Student: What is the most distinctive residue at this site?

Tutor: A tyrosine on the N-terminal helix of the target, a sulfotransferase family protein from a Gammaproteobacteria bacterium. Leucines, lysines and arginines surround it. Every structure and outcome here is computed, and no affinity is measured.

Student: The target sequence is: MFSRQKKRLKNLYRGDKRVGIWRQQKLLYIRIPKSGNSSIMAALGGAKKTRMSAPEILRLDDSWTAFSFVRNPWSRLVSAFTQKAGDSPTSARVVDGIYQGFIEQGIPIRADMSFEEFCEIVCDIPDGKTDKHLCSQASFLIYKKKPIVPFIGKIERMDEDWSRLLQQLGLDNELPHINRTGKKGVHYSHFYKDEEIVKLVGDRYADDIRYFNYDFKRQ

The starting minibinder is: MKLTFEQAESLVEQAMEAFGVSPEQLDEVLDIMAEEIRESGGEIRALFFSPDGDEPLDEATLRRAIAGFRAFLTTVFSRFPRRARRR

The two are predicted to dock like this:
């Protein structure tokens, strides 16, 4: 069996959704890179990481609560750039200015790319052929044109949406609140100096904008 | 506990040998397997695969999972020769 065939079989075996599952509390969290994953998994301290398919998630009975959180797609792309590509990338898998995960996917990244150059390259690669950090969030949450979880919060409103989730579950006093959204930096709009790049990224992540009601905002 | 990925991989390789399927031909078999899993709505995956979180129930349950997965592979591999033999 060739290595690529072992990978195909592993994908059939595991399911394509990365989840945190807490069987005692009957919570299922669909993990999305750059959309609150670390903070939410920390708050779900008893949750176990696994994989599931969309049909398996949809078959959970009414005693389960399935949820996820999403992020402004323009902001999320900046987060991926600053971690994997920019002037001072923070990923341990960056070697000679190139994130090794992108090389493994055949993504033609150069060291020392501007944000605009990065957008032009990665926005040309569809969800089925790109890295998970660059996939649309809809690719994790939408199956046959419908959300696969009944609760979708926004990290821009993490405090409100997390509190609302806990209140719905009766867990308001049993799980920690999430107030922090990560490291402070400049607003994402400062990376978008050209309106053509704003449009390019918006077109690439149009499903995120449509399904989750996002807009580009300058600050 | 259901099958580990390593157990599932080994069973696929055994089926390849039993049905005379080469590595070059395996992609077509994987296409059939993916179709069967998709058409079941993921039920086949839930029956045989537990990638995480479940304790082994007992030896008899594991034996049934192995036998069931072999039967599934027999179905999948049998469809491949019928498709390859059309003339």
């Amino acid at each position: 069996m060739f290595s690529r065939q072992k990978k195909r079989l592993k994908n059939l075996y595991r399911g394509d959704k990365r989840v945190g599952i807490w069987r005692q509390q009957k919570l299922l969290y669909i993990r999305i890179p750059k959309s609150g994953n670390s903070s939410i998994m920390a708050a779900l301290g008893g949750a176990k990481k696994t994989r599931m398919s969309a049909p398996e998630i949809l078959r959970l009975d009414d005693s389960w609560t399935a949820f996820s959180f999403v992020r402004n797609p323009w902001s999320r792309l900046v987060s991926a750039f600053t971690q994997k590509a920019g002037d001072s990338p923070t990923s341990a898998r960056v070697v000679d200015g190139i994130y090794q995960g992108f090389i493994e996917q055949g993504i033609p990244i150069r060291a020392d790319m501007s944000f605009e150059e990065f957008c032009e390259i990665v926005c040309d690669i569809p969800d089925g052929k790109t890295d998970k950090h660059l996939c649309s969030q809809a690719s994790f949450l939408i199956y046959k044109k419908k959300p696969i979880v009944p609760f979708i919060g926004k990290i821009e409103r993490m405090d409100e949406d997390w509190s609302r989730l806990l209140q719905q579950l009766g867990l308001d006093n049993e799980l920690p609140h999430i107030n922090r959204t990560g490291k402070k930096g400049v607003h994402y709009s400062h990376f978008y100096k050209d309106e053509e790049i704003v449009k390019l990224v918006g077109d690439r992540y149009a499903d995120d904008i449509r399904y989750f009601n996002y807009d580009f905002k300058r600050q | 506990m259901k099958l580990t990925f390593e157990q599932a991989e080994s069973l696929v390789e055994q089926a390849m040998e039993a049905f005379g399927v080469s590595p070059e031909q395996l992609d077509e078999v994987l296409d059939i397997m993916a179709e069967e899993i998709r058409e079941s709505g993921g039920e086949i995956r839930a029956l045989f695969f537990s990638p995480d979180g479940d304790e082994p129930l007992d030896e008899a349950t594991l034996r049934r999972a192995i036998a069931g997965f072999r039967a599934f592979l027999t179905t999948v591999f049998s469809r491949f020769p019928r498709r390859a033999r059309r003339r």

How do they meet?

Tutor: In the model, the binder's first two helices lie against that target helix. Binder F5 touches the tyrosine, Y13, while binder D27 and D31 pair with target arginines. Mutations are always in the binder, and each variant is compared with the best design so far.

Student: What does G42→Y do?

Tutor: It is predicted to bind better and becomes the best design so far. The loop glycine only grazes target P55, E56 and R59, and the tyrosine has no consistent contact. Replacing a flexible glycine may reshape the loop: elsewhere in it, binder F49 moves from target Y13 to I21, M52 and L60.

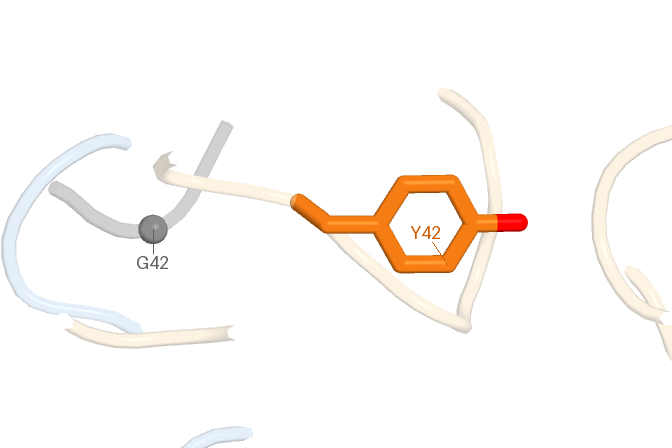
G42→Y, with the old binder laid onto the new pose and no target residue close enough to draw; close-ups show old side chains gray, new ones orange and target residues blue. In every panel, a dashed line is a polar contact in that particular model; the discussion ignores those that don't recur across predictions.

Student: And F5→V, L26→W and F49→L?

Tutor: That variant is less likely to bind, by the model, and has no reliable pose. Beforehand, F5 lies against target K6, L9, K10 and Y13, L26 against M1 and Q5, and F49 against I21, M52 and L60. Shrinking two rings while enlarging the leucine could spoil the fit in several places.

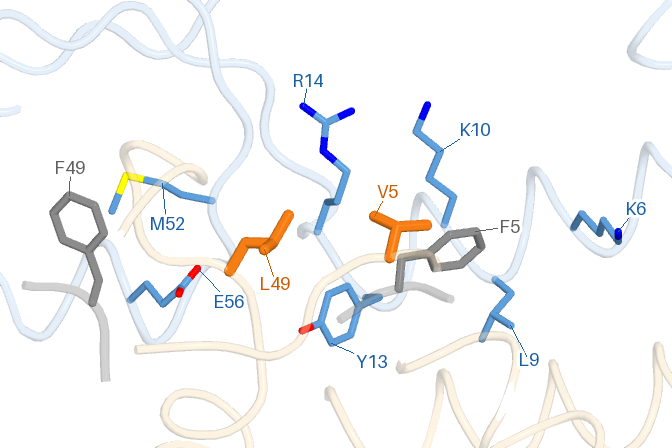
F5→V and F49→L, with target K6, L9, K10, Y13, R14, M52 and E56.

Student: What about L26→Y alone?

Tutor: It is expected to reduce affinity. The tyrosine still meets target M1 and Q5, but binder V12 loses target M1 and binder E24 loses F2. A larger ring may crowd the target's N-terminus.

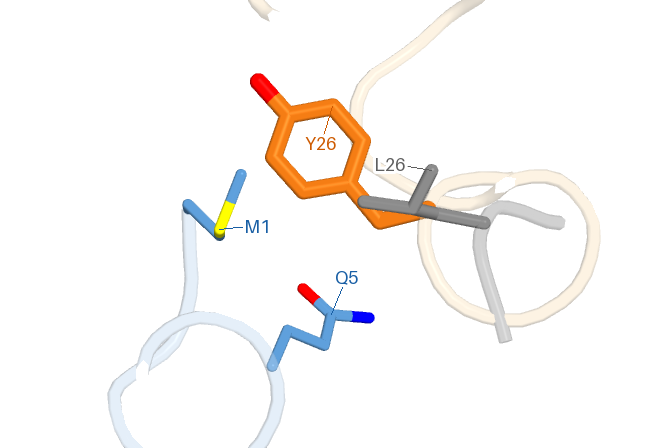
L26→Y, with target M1 and Q5.

Student: How do F5→W, P23→E and E43→W fare?

Tutor: They come out about level by the score and are not kept. W5 covers the same target residues but loses the backbone hydrogen bond to Y13. E23 adds a hydrogen bond to target M1's backbone. W43 gives up a salt bridge with target R59 and an unfavorable neighbor, E56, to rest on L12, G15, S53 and P55. Gains and losses may cancel.

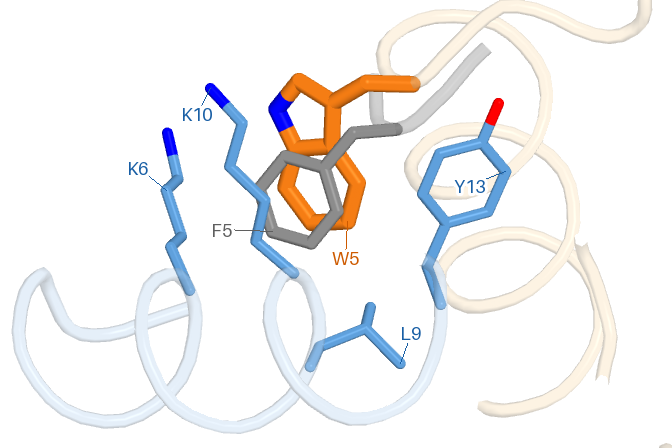
F5→W, with target K6, L9, K10 and Y13.

Student: Suppose F5→W comes with D27→S and M33→R?

Tutor: Predicted binding is far worse, with no dependable pose. Serine cannot replace D27's salt bridges to target R4 and R8, and arginine puts a charge where M33 touches target L12. Since W5 is tolerated in the previous variant, these two are likelier causes.

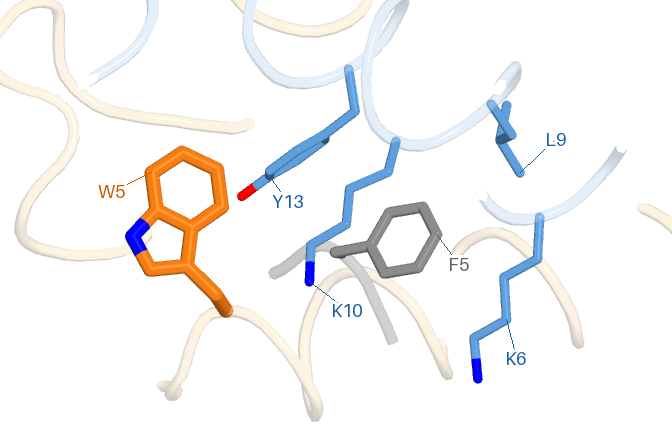
F5→W, with the variant laid onto the earlier pose beside target K6, L9, K10 and Y13.

Student: What happens with V12→G and R45→I?

Tutor: The pair is far inferior by the score, and its placement is uncertain. Glycine removes the side chain touching target M1 and L9 and may loosen the binder's first helix. Isoleucine lacks the polar tip with which R45 can hydrogen-bond to the backbone of target R14 and R51. Either loss could matter.

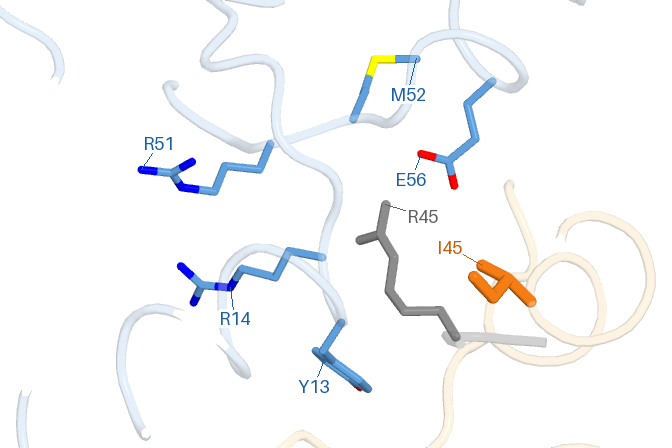
R45→I, with the variant laid onto the earlier pose beside target Y13, R14, R51, M52 and E56.

Student: And E24→I?

Tutor: Predicted binding is about unchanged, so glutamate stays. It rests against target F2, whereas isoleucine only brushes the ring. That contact seems to contribute little.

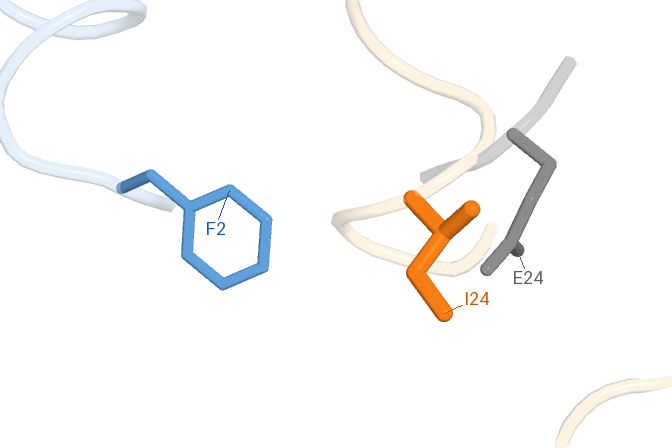
E24→I, with target F2.

Student: What of E13→D, D31→S and I44→K?

Tutor: Together they are predicted to bind worse, with no trustworthy pose. The changes shorten a side chain touching target M1, remove the acid paired with R8, and put a charge where I44 meets L12 and Y13. Their effects cannot be separated.

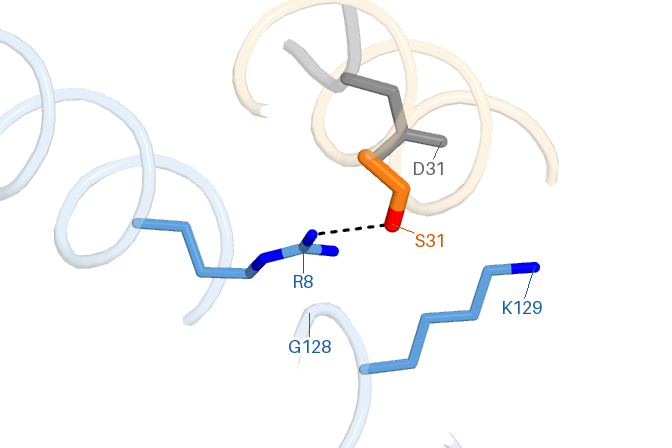
D31→S, with target R8, G128 and K129.

Student: How about V12→A, F49→M and P51→R?

Tutor: The variant is about as likely to bind, by the model, and is set aside. Alanine scarcely reaches target M1 and L9, while flexible methionine keeps F49's partners and adds W64. Position 51 makes no lasting contact either way.

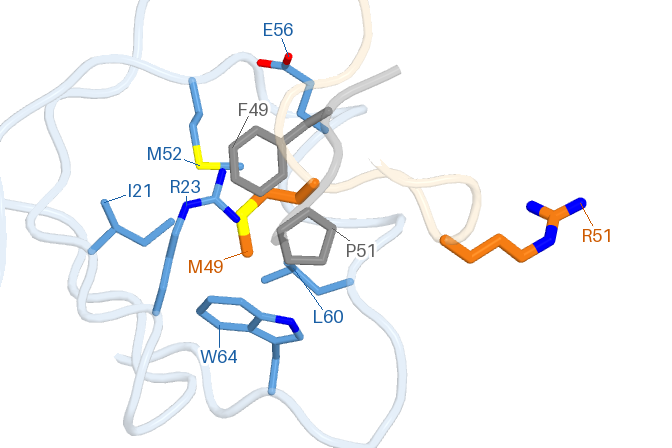
F49→M and P51→R, with target I21, R23, M52, E56, L60 and W64.

Student: What do L3→M and G68→E give?

Tutor: They are expected to enhance affinity, and both carry forward. The contacts do not explain why: position 3 keeps its backbone hydrogen bond to target Y13, and position 68 has no steady partner. Replacing glycine might stabilize the binder's third helix.

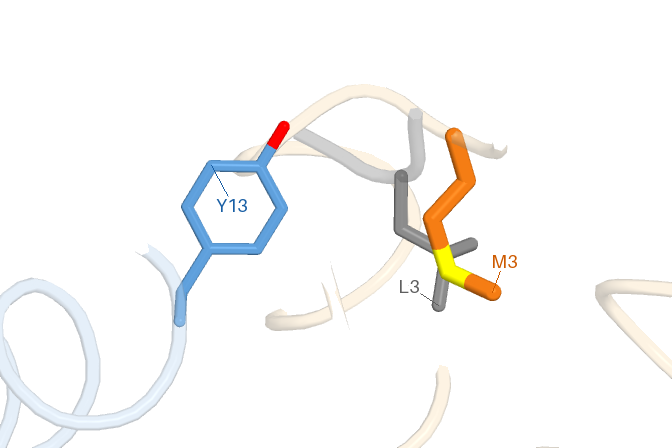
L3→M, with target Y13.

Student: And D27→N, D31→T and R45→H?

Tutor: This variant is inferior by the score, and its pose shifts. N27 and T31 hydrogen-bond to target R8, but the salt bridges to R4 and R8 are gone. H45 loses the arginine's hold on target Y13, R14, R51 and E56. Neutral substitutes appear to suit these charged surfaces less well.

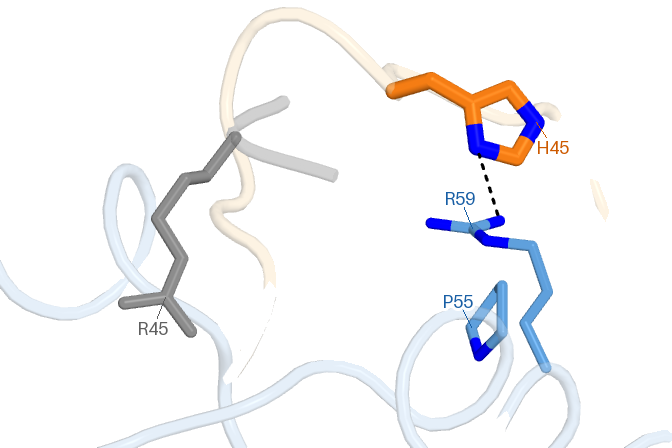
R45→H, with the old binder laid onto the new pose beside target P55 and R59.

Student: What comes of R38→Y and F49→R?

Tutor: The result is more likely to bind, by the model, and is now the best design so far. R38 has no stable contact, but Y38 lies against target Y143 and K144 and hydrogen-bonds with both. Binder E39 also reaches K144. R49 abandons target I21, M52, L60 and W64 and only skims E56. The new patch plausibly outweighs that loss, though neither mutation is tested alone.

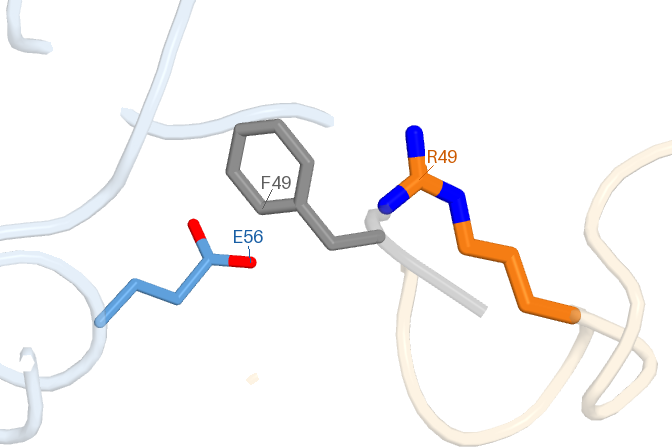
F49→R, with the old binder laid onto the new pose beside target E56.

Student: Then I37→M and Y38→K?

Tutor: A large drop in affinity is expected. M37 still touches target L12, but K38 loses Y143 and K144, and binder E39 lets go of K144 too. This points toward the tyrosine's value, since lysine offers no ring and may be repelled by target K144.

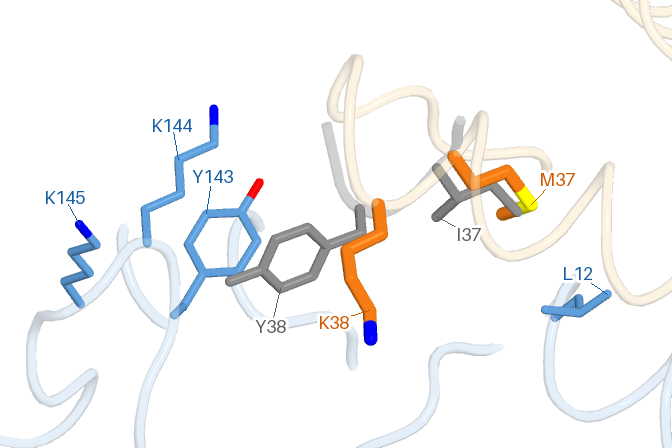
Y38→K and I37→M, with target L12, Y143, K144 and K145.

Student: What about F5→W with D27→R?

Tutor: It is predicted to bind far worse, and no pose is convincing. W5 replaces the ring on target L9, K10 and Y13, an exchange tolerated once before. R27 is the stronger suspect, placing positive charge where aspartate pairs with target R4 and R8.

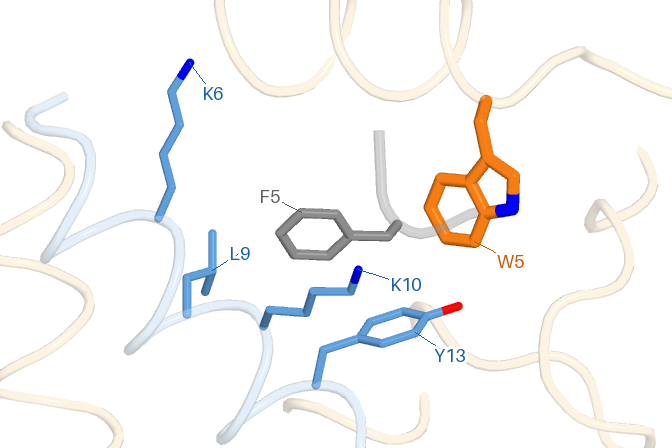
F5→W, with the variant laid onto the earlier pose beside target K6, L9, K10 and Y13.

Student: And R45→Y by itself?

Tutor: That is far less likely to bind, by the model. Tyrosine touches target L12, Y13, G15, S53 and E56 and hydrogen-bonds to L12's backbone. However, arginine's bonds to the backbone of R14 and R51 vanish, as does its salt bridge with E56. Broad packing apparently cannot replace that polar network.

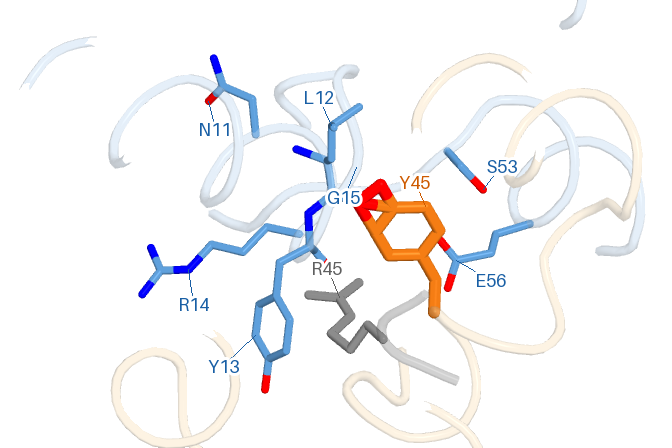
R45→Y, with target N11, L12, Y13, R14, G15, S53 and E56.

Student: How do F5→P, M33→F and E39→Q do?

Tutor: By the score, they are far inferior. Proline leaves target L9 and K10 and hardly meets Y13. F33 keeps methionine's contacts with target L9 and L12, while Q39 loses the hydrogen bond to K144. The missing ring at position 5 is a plausible cause, but is not isolated.

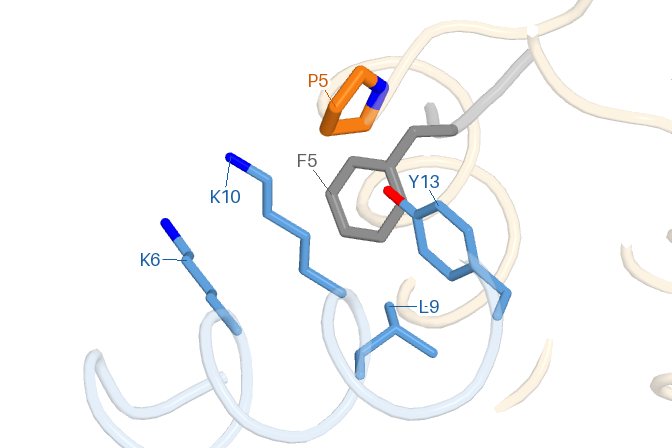
F5→P, with target K6, L9, K10 and Y13.

Student: What about F5→N and G41→I?

Tutor: They are expected to reduce affinity sharply, and the pose moves. Small, polar asparagine only brushes target K10 and R14, giving up phenylalanine's cover of L9 and Y13. I41 loses glycine's faint contact with target P55 and Y143, and its branched side chain may strain the loop.

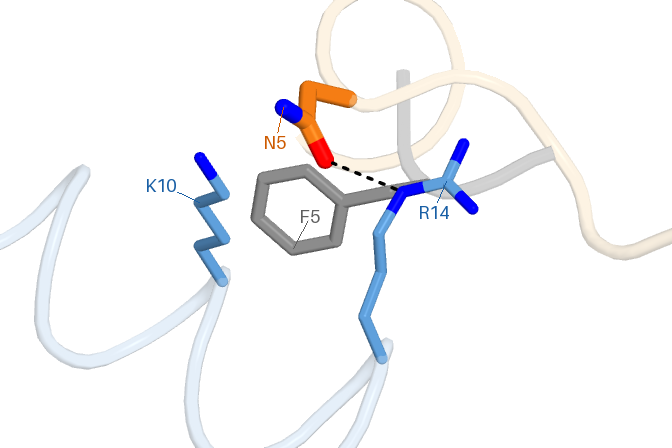
F5→N, with the old binder laid onto the new pose beside target K10 and R14.

Student: And E9→L, I37→L and D58→T?

Tutor: This variant is predicted to bind better, and all three are kept. Binder L9 trades a salt bridge with target K6 for packing against K6 and M1, whose long side chains offer nonpolar surface. L37 stays on target L12, and T58 has no regular contact. Binder R45 loses its salt bridge with target E56, so that bond seems dispensable. No single mutation can take the credit.

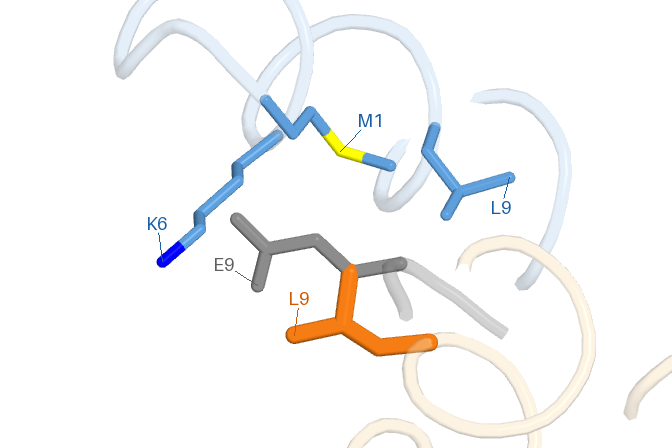
E9→L, with target M1, K6 and L9.

Student: Which design is best overall?

Tutor: That last variant, which has a confidently modelled interface and is predicted to bind far better than the start. It carries L3→M, E9→L, I37→L, R38→Y, G42→Y, F49→R, D58→T and G68→E.

Its sequence is: MKMTFEQALSLVEQAMEAFGVSPEQLDEVLDIMAEELYESGYEIRALFRSPDGDEPLTEATLRRAIAEFRAFLTTVFSRFPRRARRR

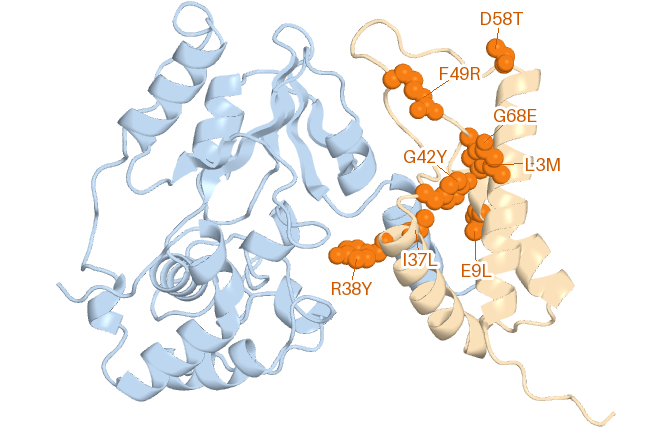
The final complex, with the target pale blue, the binder pale orange and side chains that differ from the start as orange spheres.

Student: So what does this target want from a binder?

Tutor: The predictions favor nonpolar cover along its N-terminal helix: an aromatic ring at binder position 5 against target L9, K10 and Y13, leucine at 26 against M1 and Q5, and hydrophobic side chains at 30, 33 and 37 around L12. They also favor acids at binder 27 and 31 facing target R4 and R8, arginine at 45 reaching the backbone of R14 and R51, and tyrosine at 38 against Y143 and K144. Positions 24 and 49 look more forgiving.

They disfavor tyrosine at 26 or 45, the only substitutions that lower predicted binding when tested alone. Evidence from combined mutations also argues against small residues at 5, losing the acids at 27 and 31, and positive charge at 27 or 38.